Interviewer: The target is a bacterial ACT domain-containing protein: MSEQSKTLDIMRRIGAPRPERIRISGILQSPLLSSLTLLLPSGDSDPAAGVLEILGGHDINIRFINKYKDSAGNTSLCLCIDADSLDTAISTLDVHEESLGIRDFVYHPKVKVISIYPHKQRPRVAERLLTTLRMNGVDPLSTNNASSVVSCVVNSEEVEQALACLANAFELP

The starting design is a 73-residue minibinder: NDEYVDSLEELIEIAENIANNADPNAGTKQEFAFLIPQSFTEEELQELQSRFPDFLIYVEEEGGELYLRVEVQ

The two are predicted to dock like this:
Amino acid sequence: MSEQSKTLDIMRRIGAPRPERIRISGILQSPLLSSLTLLLPSGDSDPAAGVLEILGGHDINIRFINKYKDSAGNTSLCLCIDADSLDTAISTLDVHEESLGIRDFVYHPKVKVISIYPHKQRPRVAERLLTTLRMNGVDPLSTNNASSVVSCVVNSEEVEQALACLANAFELP
Amino acid sequence: NDEYVDSLEELIEIAENIANNADPNAGTKQEFAFLIPQSFTEEELQELQSRFPDFLIYVEEEGGELYLRVEVQ
Repeated sequence: MSEQSKTLDIMRRIGAPRPERIRISGILQSPLLSSLTLLLPSGDSDPAAGVLEILGGHDINIRFINKYKDSAGNTSLCLCIDADSLDTAISTLDVHEESLGIRDFVYHPKVKVISIYPHKQRPRVAERLLTTLRMNGVDPLSTNNASSVVSCVVNSEEVEQALACLANAFELP
Repeated sequence: NDEYVDSLEELIEIAENIANNADPNAGTKQEFAFLIPQSFTEEELQELQSRFPDFLIYVEEEGGELYLRVEVQ
């Protein structure tokens, strides 16, 4: 039985949309950012490190990062940068595309990072965040579970709805 | 207890993350409350406040629990 099937079954029994309370310390929204998603080759080299080194060399600050392997074994790297750095980032990556082995990249000019600071229950917080967003028609571009924060990247036009539904899904102090 | 933020180092990391990622133009105050142990000291509070002068940081007791409140000004 899939994780999604278990979640739907639980919600059917207790009546959506009021699942069990999960306490959090707060919710944060970022300034306006731009996202870059890079498809990088698998192998012994670390092309993600090369990308970060090159962007850092151009004084481009990384505000969000998530790296994972896709089903084909390629590395997918999602970055968020200050929105006013996007043109420089695109130009810089174009220059190094061949040497870094960048197979594809997609960008979204206007995004925000929404961060949740959990009391501890991080797997439940991450699951609740994704389920809540999806049930409310928000599809995040990426998520990241750090040691003290769970974050997601959303298109800027979805931020108001995302904040509203997350505030209802968690118990704030 | 797993619910507490139980070290000054962890609180500093969290506050740095908030400082680096908060939208100063959000239109409303962004505020946080972290559960802290009763052993949390005034010296630790002073260190947090000195590191983050743009935040309002204070300790508040509610229902027998101790909270560190952080308000992004």

How does it sit?

Designer: Every structure and outcome here is computed, inferred from how a model predicts and scores the interface, and none is measured. The binder's first strand runs beside a target strand, with A33 making backbone hydrogen bonds to target S25. Binder F32 covers target S25 through L28 and Y117, while F34 rests against S25. From the binder's first helix, I14, N17 and I18 gather around target Y117. In the following loop, D23 pairs backbones with target Q29 and forms a salt bridge with target K112.

Interviewer: What does the first step, I18Y with A33Y, do?

Designer: It scores far below the start. Binder I18 lay against target Y117 and A33 paired with the target strand, but the variant cannot be placed reliably. Two bulky tyrosines may crowd the interface, though there are no dependable new contacts to confirm that.

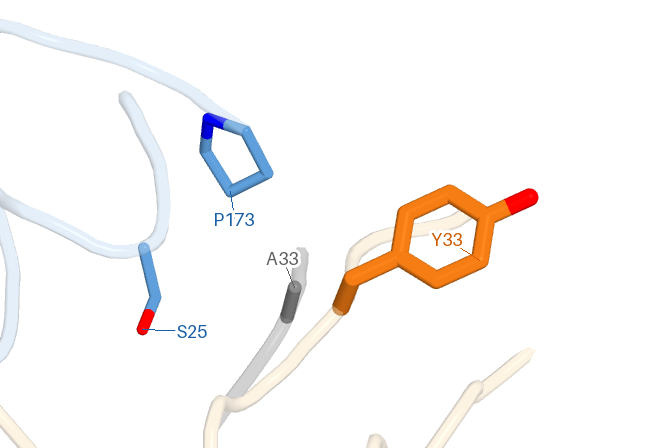
A33Y near target S25 and P173, with the old side chain gray, the new one orange and target residues blue. The close-ups each come from a single predicted structure, whose polar contacts are dashed; only those that persist from model to model count as bonds in the text.

Interviewer: And D23M with E31Q?

Designer: That pair is far inferior by the score. In the binder's loop, methionine touches only target P31, giving up the backbone bond to Q29 and, being uncharged, the salt bridge to K112. Binder E31 only grazed the target strand, and Q31 makes no lasting contact. The visible losses point to D23M, without isolating it.

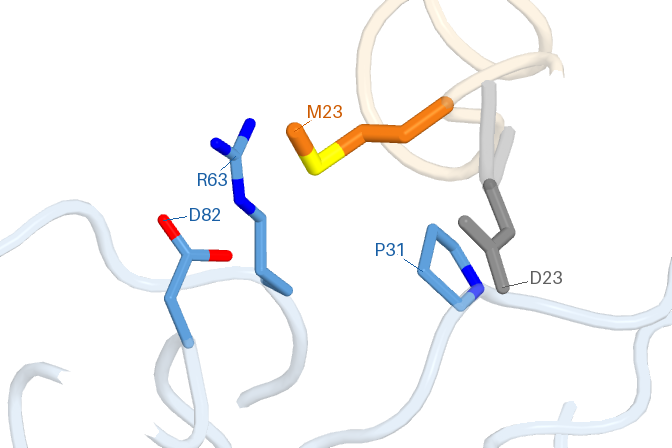
D23M near target P31, R63 and D82, with the old binder overlaid on the new pose.

Interviewer: What about E3W with A33W?

Designer: It scores below the start. Near the binder's N-terminus, position 3 trades faint contact with target H119 and K120 for packing against R23, I24 and P173. Binder W33 keeps alanine's backbone bonds and its contact with target P173. These contacts don't explain the decline.

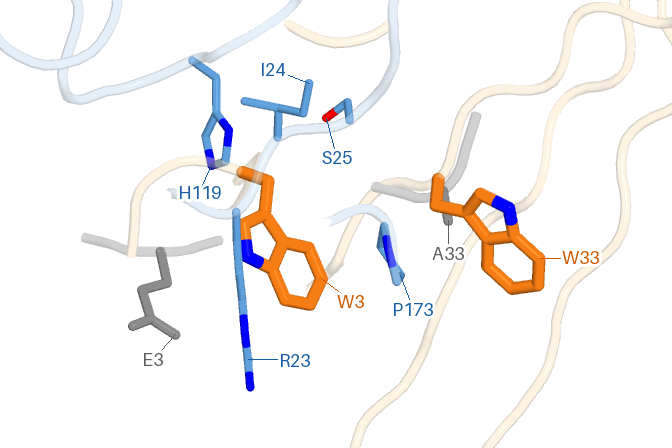
E3W and A33W near target R23, I24, S25, H119 and P173, with the old binder overlaid on the new pose.

Interviewer: How does N21S with F34P fare?

Designer: It scores far below the start. Binder N21 brushed target L28 through P31 and R63, and F34 lay against target S25; afterward, no trustworthy arrangement emerges. Proline removes the aromatic ring and a backbone hydrogen donor, so it plausibly disrupts the binder's strand, though the helix substitution may contribute.

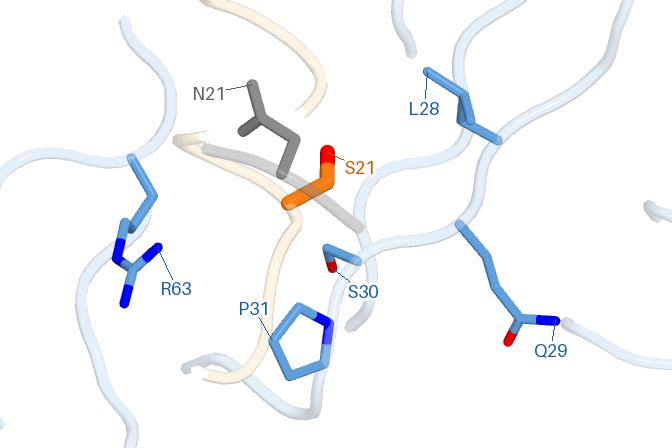
N21S near target L28, Q29, S30, P31 and R63.

Interviewer: And Y4D with N20Q?

Designer: It scores about level, so the start remains the incumbent, the best design so far. Binder position 4 loses a glancing contact with target K120, while Q20 in the helix gains a backbone hydrogen bond to target R63. Either both matter little or they offset each other.

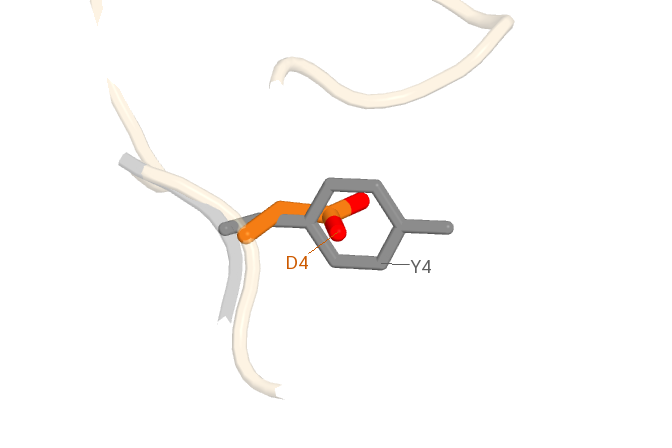
Y4D, with no target residue near enough to be drawn.

Interviewer: What happens with Y4I and N21L?

Designer: This variant scores above the start, and both substitutions carry forward. Where binder N21 hardly reached the target, leucine settles against target L28, V113 and R63, plausibly because a nonpolar side chain suits that partly hydrophobic patch. Binder I4 gains a backbone hydrogen bond to target K120, and nearby D6 gains a salt bridge to it, although binder D23 loses its backbone bond to target Q29. Neither substitution can take sole credit.

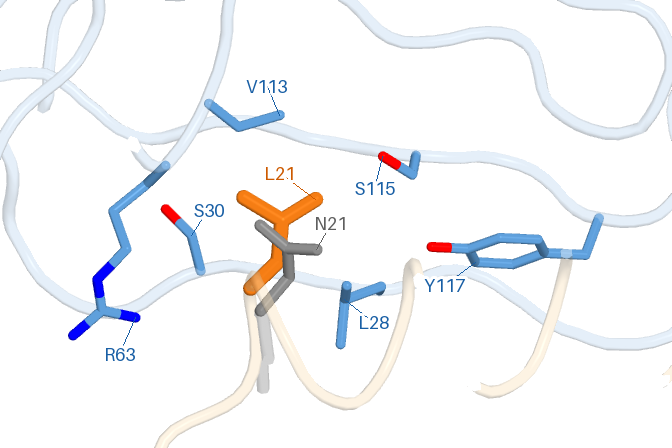
N21L near target L28, S30, R63, V113, S115 and Y117.

Interviewer: How about D2E with I14E?

Designer: It is inferior to the new incumbent by the score. The binder shifts, and position 2 leaves target R122 for R23 and H119. In the binder's helix, I14 packed against target Y117 and S148, which glutamate only skims. A charge probably suits that aromatic surface less well.

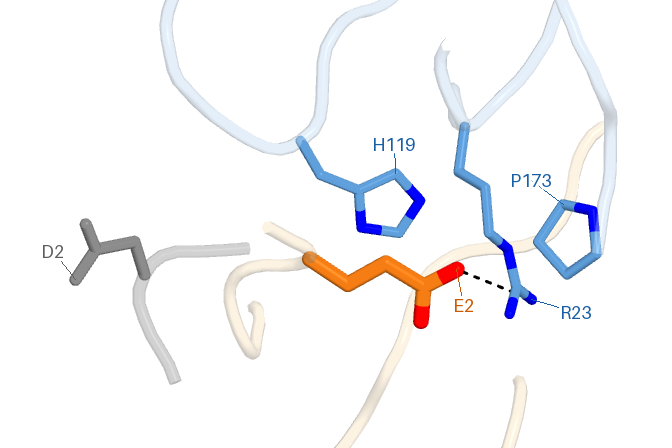
D2E near target R23, H119 and P173, with the old binder overlaid on the new pose.

Interviewer: And N20H with Q30F?

Designer: That scores far below the incumbent. Binder H20 keeps a backbone bond to target R63, packs against it and bonds to the backbone of I62. On the binder's strand, F30 exchanges glutamine's hydrogen bond to target Q29 for contact with L28. Losing that polar link may be the cost, but the substitutions aren't separated.

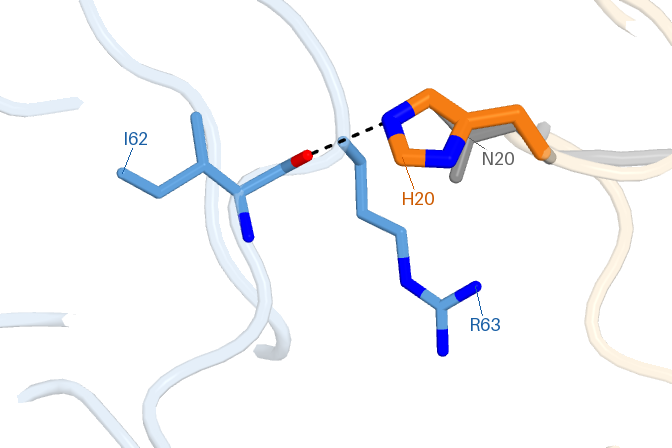
N20H near target I62 and R63.

Interviewer: What do E10D and E31D do?

Designer: Together they score below the incumbent. Shortening binder E10, in the helix, replaces its salt bridge to target K120 with a hydrogen bond to S148. Binder position 31 has no consistent contact either way, yet nearby A33 loses its backbone pairing with target S25. Aspartate generally suits strands poorly, which could explain that loosening.

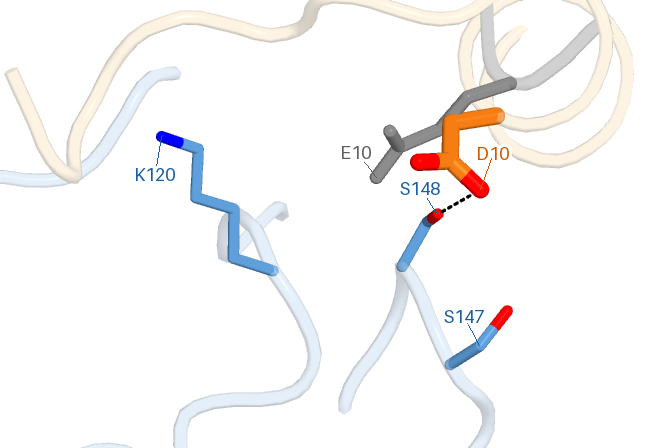
E10D near target K120, S147 and S148.

Interviewer: What comes of F32H with F34W?

Designer: By the score, it is far inferior. Binder F32 lay across target G26, L28 and Y117, whereas the smaller, more polar histidine just brushes the latter two. Binder W34 keeps target Y117 but loses S25, and binder N17 lets go of Y117 too. The phenylalanines seem to help seat both strand and helix.

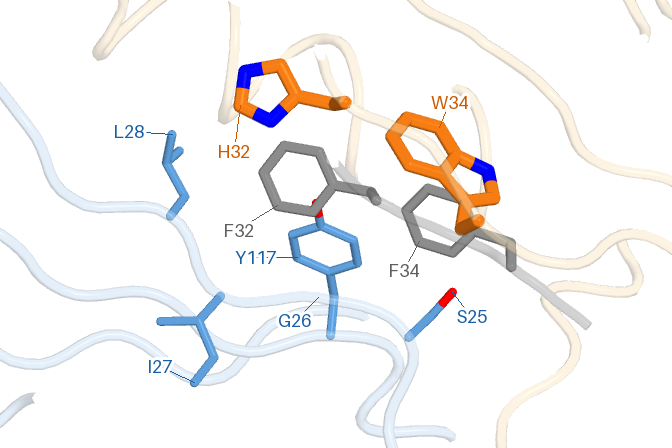
F32H and F34W near target S25, G26, I27, L28 and Y117.

Interviewer: And E10H with D23M?

Designer: This step scores below the incumbent. Binder H10 bonds to target S148 in place of the K120 salt bridge, and several contacts of the binder's N-terminus disappear. Here, binder position 23 touches target P31 both before and after, so its contacts reveal no cost, and the cause stays unclear.

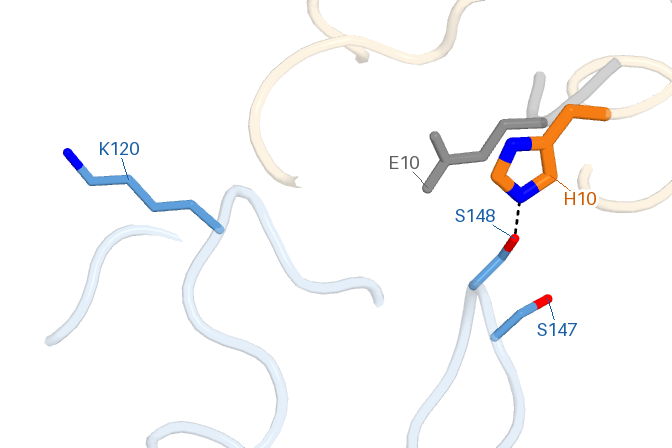
E10H near target K120, S147 and S148.

Interviewer: How does N17H with A26L compare?

Designer: It is superior by the score and becomes the incumbent. Binder H17 preserves the hydrogen bond and packing with target Y117 and also reaches V149; its ring appears to add surface while keeping a polar partner for the tyrosine. In the binder's loop, L26 only grazes target Q29, where alanine had no regular contact, but D23 regains its backbone bond to Q29. Either substitution could be helping.

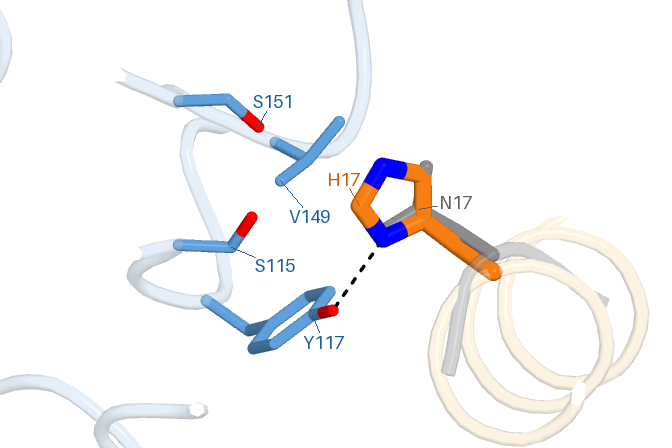
N17H near target S115, Y117, V149 and S151.

Interviewer: What about E3D with E10A?

Designer: It scores roughly even with the incumbent, and neither substitution is kept. Binder D3 holds the same salt bridge to target R23 as glutamate did. Binder A10 gives up the bridge to target K120, which suggests that bridge is dispensable and that its loss alone doesn't explain the declines with D10 and H10.

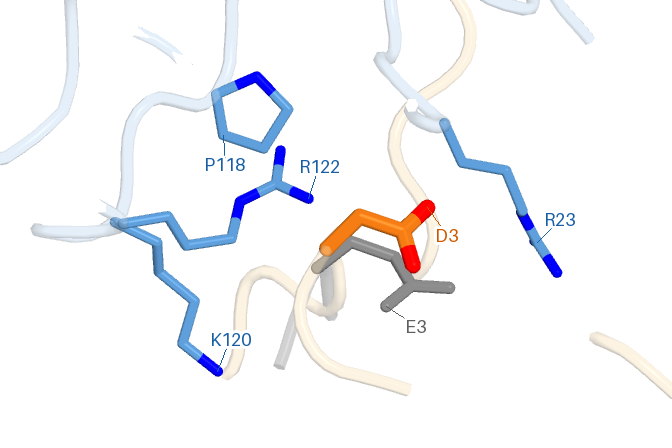
E3D near target R23, P118, K120 and R122.

Interviewer: And N20Q with F34I?

Designer: That scores far below the incumbent. Binder Q20 still engages target R63 and now bonds to I62. Binder I34 keeps target Y117 but loses S25, while binder H17 loses its hydrogen bond to Y117. Since N20Q was part of a neutral step earlier, removing the flat F34 ring is the likelier cause.

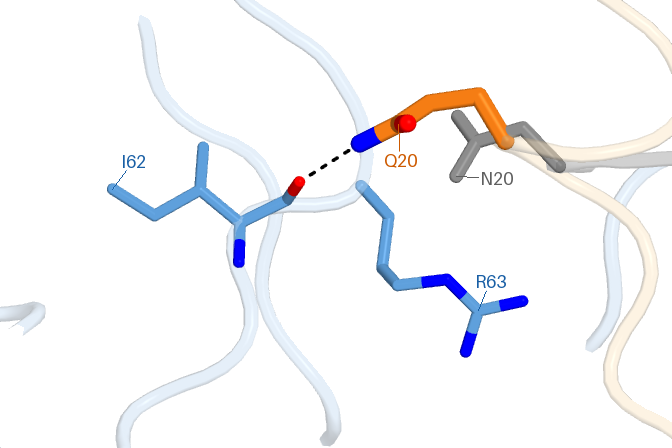
N20Q near target I62 and R63.

Interviewer: What does E3D with N20F give?

Designer: It scores above the incumbent, and both are carried forward. Binder D3 retains the salt bridge to target R23. Binder F20 gives up asparagine's side-chain hydrogen bond but keeps its backbone bond to target R63 and packs against that residue, as aromatic rings often do with arginine. E3D's earlier neutral pairing hints that F20 matters more. However, H20 and Q20 also packed there in inferior variants, so that contact alone guarantees nothing.

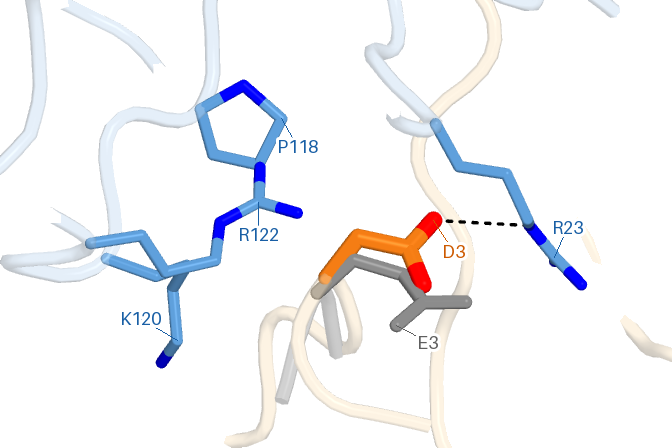
E3D beside target R23, P118, K120 and R122.

Interviewer: And E31T with F32Y?

Designer: The pair is far inferior by the score. Binder F32 spanned target S25 through L28 and Y117, but tyrosine retains only L28. Binder T31 loses what was only faint contact, and salt bridges to target K120 and R122 also go. The added hydroxyl may not fit a snug site, consistent with polar histidine also losing contact there.

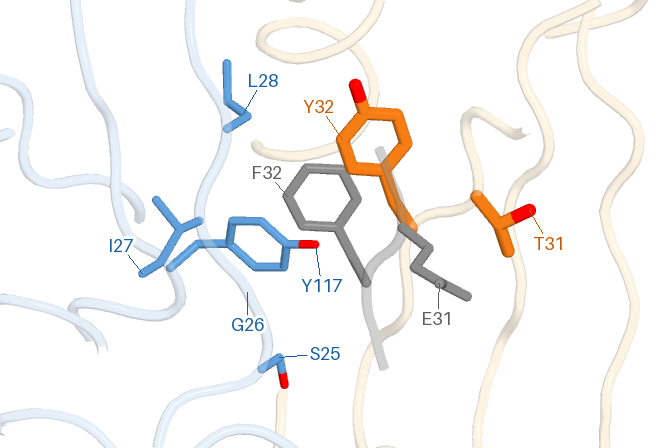
F32Y and E31T near target S25, G26, I27, L28 and Y117.

Interviewer: Which design is best overall?

Designer: The one carrying E3D, Y4I, N17H, N20F, N21L and A26L. It scores far above the start, and its interface is predicted with confidence. Its sequence is: NDDIVDSLEELIEIAEHIAFLADPNLGTKQEFAFLIPQSFTEEELQELQSRFPDFLIYVEEEGGELYLRVEVQ

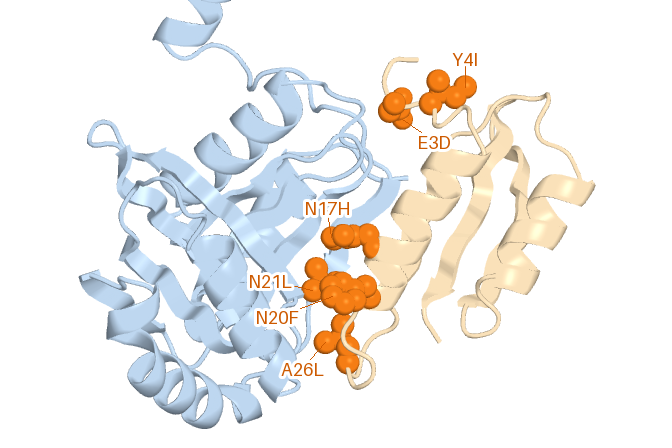
The whole final complex, with the target pale blue, the binder pale orange and side chains that differ from the start as orange spheres.

Interviewer: So what does this target want from a binder?

Designer: The predictions favor a largely nonpolar core around target Y117 and the strand from S25 to L28. On the binder's strand, that means phenylalanine at 32 and 34, with a small A33 pairing backbones with target S25. On the binder's helix, they favor isoleucine at 14 and 18, a hydrogen-bonding histidine at 17, phenylalanine at 20 against target R63, and leucine at 21 against target L28 and V113.

Around that core, they favor polar links: binder D23 and Q30 bonding to target Q29, and acidic D2, D3 and D6 facing target R122, R124, R23 and K120. Binder E10 looks less essential. The predictions disfavor variants that replace either strand phenylalanine, even conservatively, add bulk at 18 or 33, put a charge at 14, or make 23 or 30 hydrophobic. Because every step changes two positions, each single-residue preference remains an inference.